Researcher: How does an antibody grip a surface that mixes exposed charges, hydrophobic helix faces and a glycine-rich strand with few side chains to hold? The target is a DHHA1 domain-containing protein from Perciformes.

Target: MLMKTVNQLSAAAPCSHVMLLAPQMHSGKVLCACQVPKDSALLPASDWAVAVCRHFGGSGGGSALVAKGTGSTDDIPEALKWAEQFARQTTQR

Starting Fv, each chain numbered sequentially: VH: EVQLVQSGAEVKKPGESLKISCKGSGYTSPYALIHWVRQAPGQRLEWMGSIYIPNGSPAYNQKFKDRFVFSLDTSVSTAYLQISSLKAEDTAVYYCARERSGAMDYWGQGTTVTVSS VL: DIQMTQSPSSVSASVGDRVTITCSASQGEDFGVNWYQQKPGKAPKLLIYHTDSLQSGVPSRFSGSGSGTDFTLTISSLQPEDFATYYCQYIEEGKTTFGGGTKLEIK

Here is the predicted structure of the unmutated complex.
């Protein structure tokens, strides 16, 4: 379900880097899914998911275009802020 | 250009320990994974796990959780694989490989480990 | 854990032949596969990433395709230097699995 939502959002905004974070019920964990533009040389999807999820004590992976992960945090606002900051810092060049 | 240089071949007896090094150079980004991959003689590649360079966070294939430890020394750009309580079945070539963008695009030359009585 | 079936386990072919190697995963995922070439005594070398993207420096006679659980590597015109073992790698969230390999022998 999370990956379907990312795919739909990415299709509606094909030039956007998209990441969704959702709480995993009753686990203290966050589920991560992301998809990036085909020509995103600066922030491949796998690098983004790995960076976010490994920062929060979890793991992630995928391809250059689409990735998933799980982080060990239930502080969704913090995870969103960190993920956005990482993407902004990485793509500004 | 990224390069991964591994420590030399090891000949060990069962019950001993060893530590393989994987020194990296030429990285254009610190946001990368180092994977450890094992290949026993005549066998397939076997993924052992990974370590995340920025913070040393390891992830292990469940098969390798007990006797295998990944670590980093960032001061010398080196990842380590430590194997304790060596068994004859640990005889293999051990590779480190850098992952970026979902693929292992650079590999070390391999470290041959022989465990025999 | 995902099981990878790579076929054939070995193949013998002549220079100029078209060779196809397949890789199937036990369940479907969204991430595709990578393909590696390994010559005897050497580390693997990345050929194809994300199913169909050619790694820099790899000859265009190598190509990849597939989706879901079924993937192929194709060599369109086999050359003597293509003698090697080929591995697929299935990508998962936070872990990965290699296929059993295909040994390519040139007649």
């Amino acid at each position: 379900m999370l990956m379907k939502t990312v795919n739909q959002l990415s299709a509606a905004a094909p030039c956007s880097h998209v990441m969704l974070l959702a709480p995993q019920m009753h686990s203290g964990k966050v589920l991560c899914a992301c998809q990036v533009p085909k020509d995103s040389a600066l922030l491949p999807a796998s690098d983004w998911a790995v960076a976010v999820c490994r920062h929060f004590g979890g793991s992630g992976g995928g391809s250059a275009l689409v990735a998933k992960g799980t982080g060990s945090t239930d502080d969704i606002p913090e995870a969103l802020k960190w993920a956005e900051q990482f993407a902004r810092q990485t793509t500004q060049r | 250009e990224v390069q991964l240089v591994q420590s030399g071949a090891e000949v060990k007896k069962p019950g001993e320990s060893l530590k393989i090094s994987c020194k990296g150079s030429g990285y254009t980004s610190p946001y990368a994974l180092i994977h450890w991959v094992r290949q026993a003689p005549g066998q397939r590649l076997e993924w052992m796990g990974s370590i995340y360079i920025p913070n040393g966070s390891p992830a292990y294939n469940q098969k390798f959780k007990d006797r295998f430890v990944f670590s980093l020394d960032t001061s010398v750009s080196t990842a380590y694989l430590q194997i304790s309580s060596l068994k004859a079945e640990d005889t293999a070539v051990y590779y480190c490989a850098r992952e970026r963008s979902g693929a292992m695009d650079y590999w070390g030359q391999g470290t041959t480990v022989t465990v025999s009585s | 854990d995902i099981q990878m079936t790579q076929s054939p386990s070995s193949v013998s072919a002549s220079v100029g032949d078209r060779v196809t190697i397949t890789c199937s995963a036990s369940q479907g995922e969204d991430f595709g596969v990578n393909w590696y070439q390994q010559k005897p005594g050497k580390a693997p070398k990345l050929l194809i990433y994300h199913t169909d993207s050619l790694q820099s420096g790899v000859p265009s006679r190598f190509s990849g395709s597939g989706s879901g659980t079924d993937f192929t590597l194709t060599i369109s015109s086999l050359q003597p230097e293509d003698f090697a073992t080929y591995y697929c790698q299935y990508i998962e969230e936070g872990k990965t699995t290699f296929g059993g390999g295909t040994k390519l022998e040139i007649k």

Modeller: Every structure and outcome here is computed, with nothing measured in a lab. Residues labelled heavy or light are the antibody's; the rest are the target's.

Researcher: Do heavy N to R at position 55, light F to Y at 31 and light E to P at 92 improve binding?

Modeller: No, predicted binding is far worse, with no reliable pose. In the incumbent, heavy N55 hydrogen-bonds to the R54 backbone and light F31 lies against G62 and V66 through K68. Arginine may repel R54, while proline constrains the light loop.

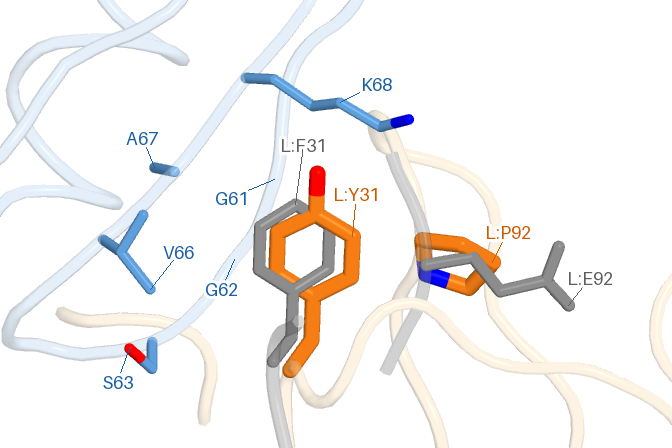
Light F to Y at 31 and E to P at 92 near G62 and K68, with old side chains gray, new ones orange and target residues blue. Throughout, dashed lines are the polar contacts of just the one model drawn; some don't hold up in repeat predictions, and the text doesn't count them.

Researcher: What would you expect from heavy S to G at position 50, heavy N to R at 55 and light F to Y at 31?

Modeller: Expect much weaker binding, with no settled pose. Glycine lacks the hydroxyl heavy S50 offers R54. The other two mutations recur, making them suspects, though neither appears alone.

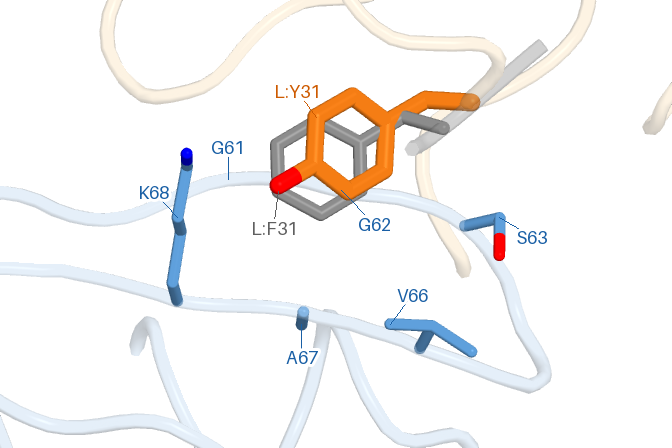
Light F to Y at 31 near G62, V66 and K68.

Researcher: Does affinity rise or fall with light E to D at position 29 and F to K at 31?

Modeller: Predicted affinity falls sharply, and placement is uncertain. Light E29 pairs with K68. Lysine at 31 removes an aromatic ring and brings positive charge near K68, plausibly the greater cost.

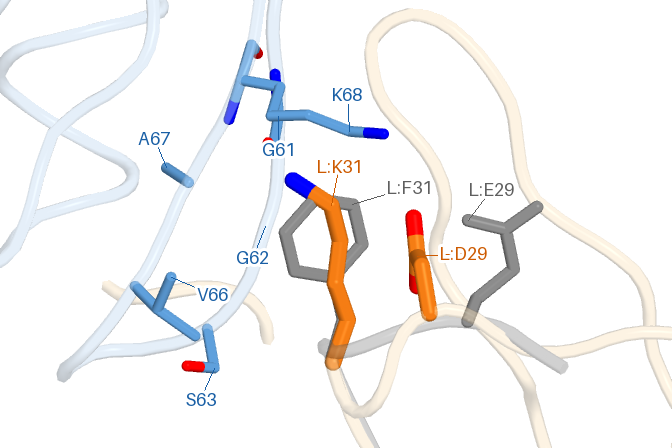
Light F to K at 31 and E to D at 29 near K68, overlaid on the earlier pose.

Researcher: What follows heavy N to S at position 55, heavy S to R at 101 and light G to S at 94?

Modeller: Decline, predicted to be steep, with no dependable pose. Heavy S101 sits against P44 while its backbone bonds to D47, so arginine may be too bulky there.

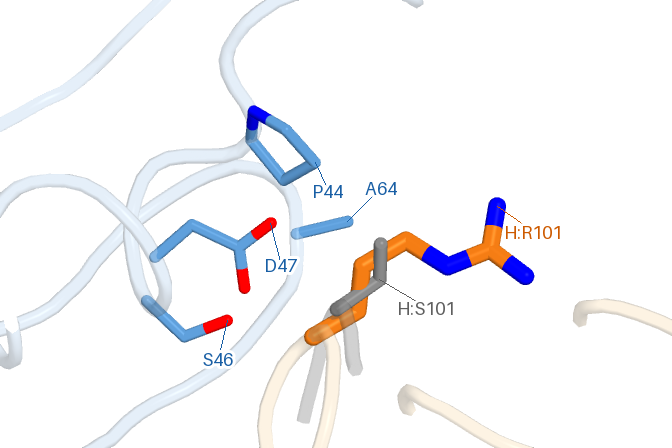
Heavy S to R at 101 near P44 and D47.

Researcher: Do heavy S to L at position 101, light E to D at 92 and light E to I at 93 help?

Modeller: No, modelled binding is far worse and the pose unresolved. Isoleucine cannot make light E93's hydrogen bonds to T70, and leucine may crowd P44.

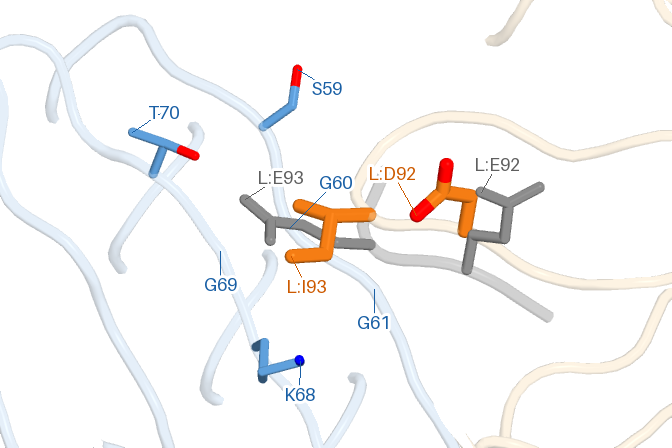
Light E to I at 93 and E to D at 92 near K68 and T70.

Researcher: What should heavy I to L at position 51 and R to K at 100 do?

Modeller: Expect roughly unchanged binding, so the incumbent stays. Lysine keeps the salt bridge to D47, suggesting either cation serves. Heavy position 51 hardly meets the target with either residue.

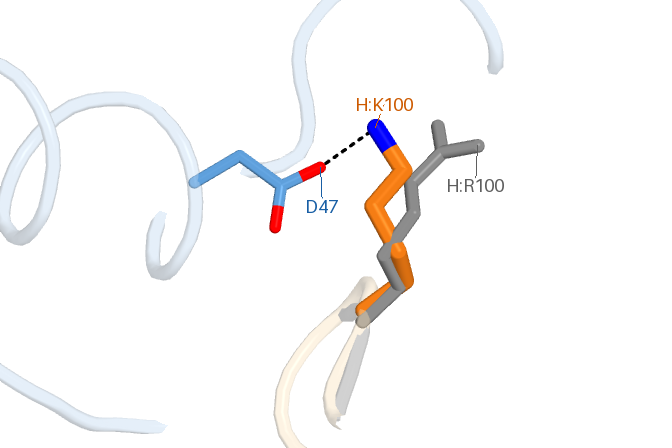
Heavy R to K at 100 beside D47.

Researcher: Is affinity gained or lost with heavy Y to F at position 31, S to I at 101 and G to R at 102?

Modeller: Much is predicted lost, and no convincing pose emerges. Heavy Y31 rests on F86, which phenylalanine could also do. Bulk at 101 and 102 seems likelier to blame, since their backbones bond to D47 and S46.

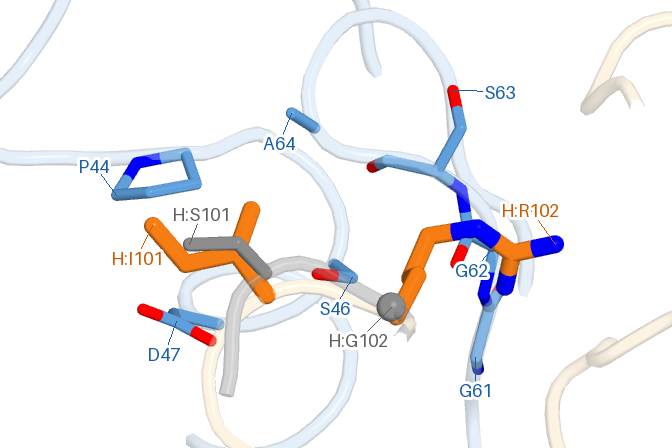
Heavy S to I at 101 and G to R at 102 near S46 and D47, overlaid on the earlier pose.

Researcher: A verdict on heavy Y to F at position 52, heavy S to A at 101 and light E to D at 93?

Modeller: Improvement, as predicted; this becomes the incumbent. Heavy F52 keeps its packing on V50, A51 and R54. Heavy A101 adds packing and a backbone hydrogen bond with A64, though the shorter light D93 loses T70. A snug alanine may help, but the credit cannot be separated.

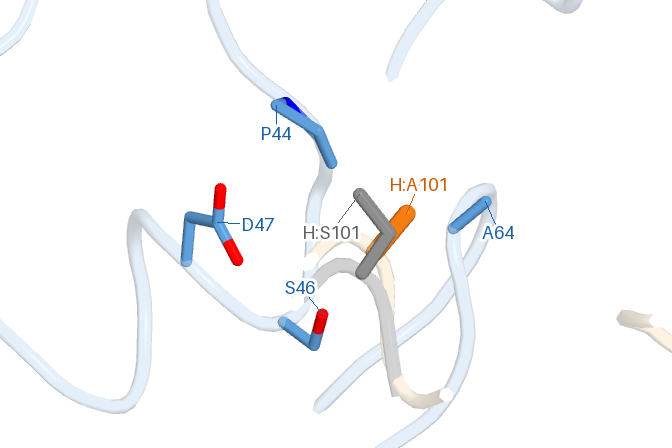
Heavy S to A at 101 near P44, D47 and A64.

Researcher: Do light E to D at position 29, S to K at 53 and D to E at 93 tighten binding?

Modeller: Yes, predicted binding improves, and all three carry forward. Light E93 regains its T70 hydrogen bonds and light K53 newly reaches L65. These gains apparently outweigh light D29 only grazing K68 in this model.

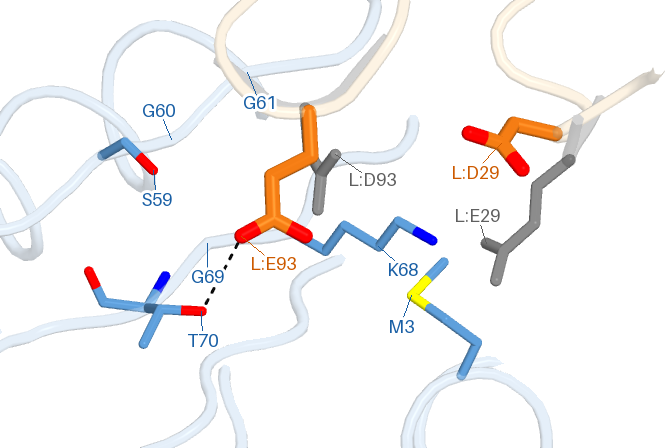
Light D to E at 93 and E to D at 29 near K68 and T70.

Researcher: What do you expect from heavy P to E at position 58 and light H to E at 50?

Modeller: Probably stronger binding, giving a new incumbent. Light position 50 trades a hydrogen bond with S63 for one with the A64 backbone, while heavy 58 still just brushes R54. Elsewhere, heavy Y31 gains L43 and D47 as heavy F52 and N55 let go of R54, suggesting a favorable shift in seating.

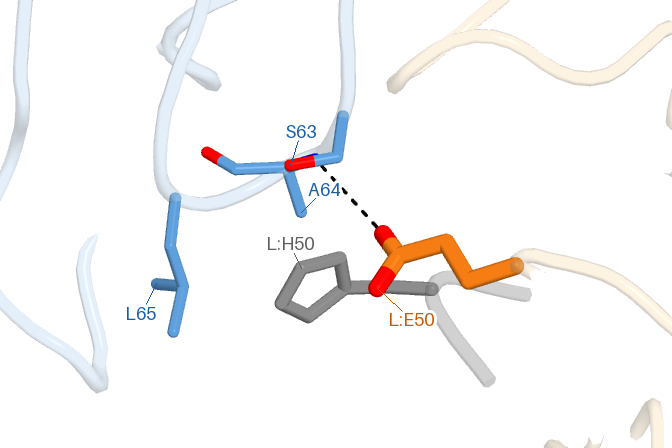
Light H to E at 50 near S63, A64 and L65.

Researcher: Does affinity rise or fall with heavy I to Y at position 51 and F to R at 52?

Modeller: It is predicted to plunge, leaving no trustworthy pose. Heavy F52 covers V50, A51 and F86, a hydrophobic patch probably ill suited to arginine's charge.

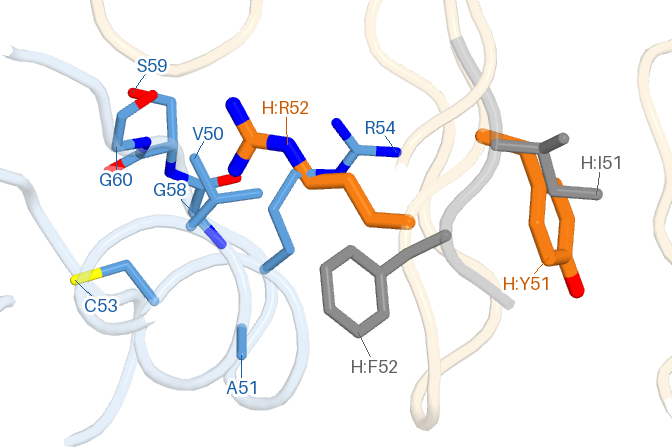
Heavy F to R at 52 and I to Y at 51 near V50 and R54, overlaid on the earlier pose.

Researcher: A verdict on heavy G to R at position 102, light D to I at 29 and light E to T at 50?

Modeller: Decline, a large predicted one, with placement unclear. Arginine may again crowd the approach to S46. Isoleucine cannot form the K68 salt bridge that light D29 makes in the incumbent, and threonine may fall short of A64.

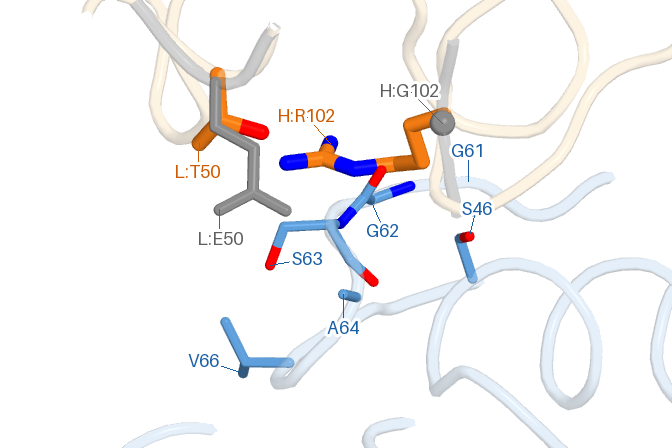
Heavy G to R at 102 and light E to T at 50 near S46 and A64, overlaid on the earlier pose.

Researcher: Do heavy F to Y at position 52, light E to F at 92 and light G to D at 94 improve binding?

Modeller: No, predicted binding worsens. Heavy Y52 touches R54 instead of F86, and heavy Y31 loses L43 and D47, seemingly undoing the shift. Light D94 swaps a backbone bond with G60 for a hydrogen bond to S59; light F92 finds no steady partner.

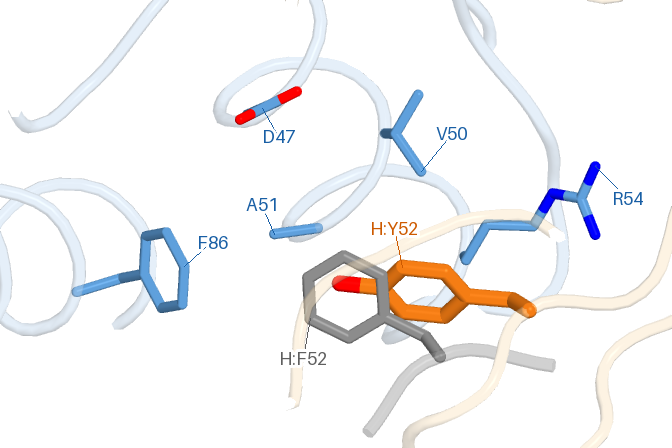
Heavy F to Y at 52 near V50, R54 and F86.

Researcher: What should heavy F to P at position 52 and light I to Y at 91 do?

Modeller: Expect far weaker binding. Proline touches only R54, abandoning the hydrophobic patch, and heavy Y31 again loses L43 and D47. Light position 91 moves from G62 to G61.

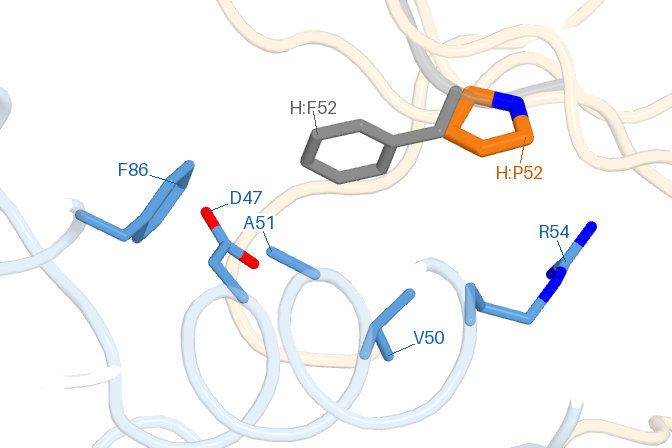
Heavy F to P at 52 near V50, A51 and F86.

Researcher: Is affinity gained or lost with heavy Y to H at position 31, heavy A to D at 101 and light D to A at 29?

Modeller: A large loss is predicted, without a credible pose. Histidine may not span L43, D47, F86 and T90 as tyrosine does. Aspartate puts negative charge beside D47, and alanine forfeits the K68 salt bridge.

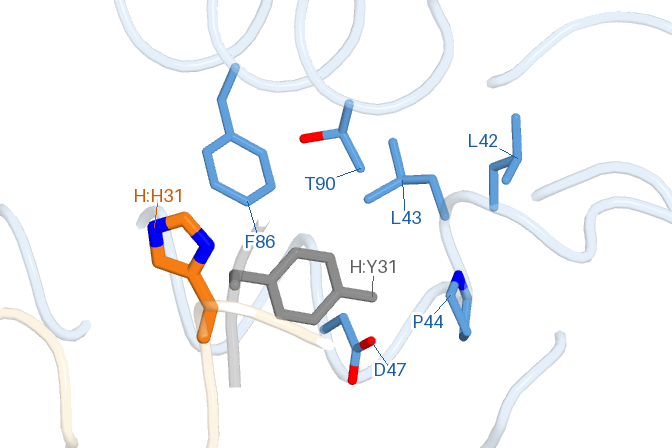
Heavy Y to H at 31 near L43, D47 and F86.

Researcher: Which design comes out best overall?

Modeller: The tenth, predicted to bind far better than the start, with a confidently modelled interface. It carries heavy F52, E58 and A101, and light D29, E50 and K53.

Final sequence: VH: EVQLVQSGAEVKKPGESLKISCKGSGYTSPYALIHWVRQAPGQRLEWMGSIFIPNGSEAYNQKFKDRFVFSLDTSVSTAYLQISSLKAEDTAVYYCARERAGAMDYWGQGTTVTVSS VL: DIQMTQSPSSVSASVGDRVTITCSASQGDDFGVNWYQQKPGKAPKLLIYETDKLQSGVPSRFSGSGSGTDFTLTISSLQPEDFATYYCQYIEEGKTTFGGGTKLEIK

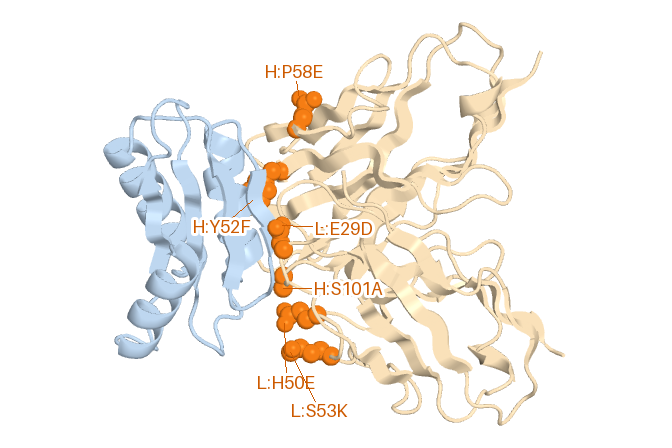
The final complex, target pale blue and binder pale orange, with changed side chains as orange spheres.

Researcher: What does this target want from a binder?

Modeller: The predictions favor aromatics at heavy 31 and 52 against the helices, and phenylalanine at light 31 over the strand. They favor a cation at heavy 100 for D47, serines at heavy 50 and 57 for R54, an acid at light 29 for K68, and glutamates at light 50 and 93 for A64 and T70. Heavy 101 and 102 appear best kept small, so their backbones reach D47 and S46. Avoid bulk there, charge on the hydrophobic patch, and added cations near R54 or K68. Because the mutations come in groups, each preference remains an inference.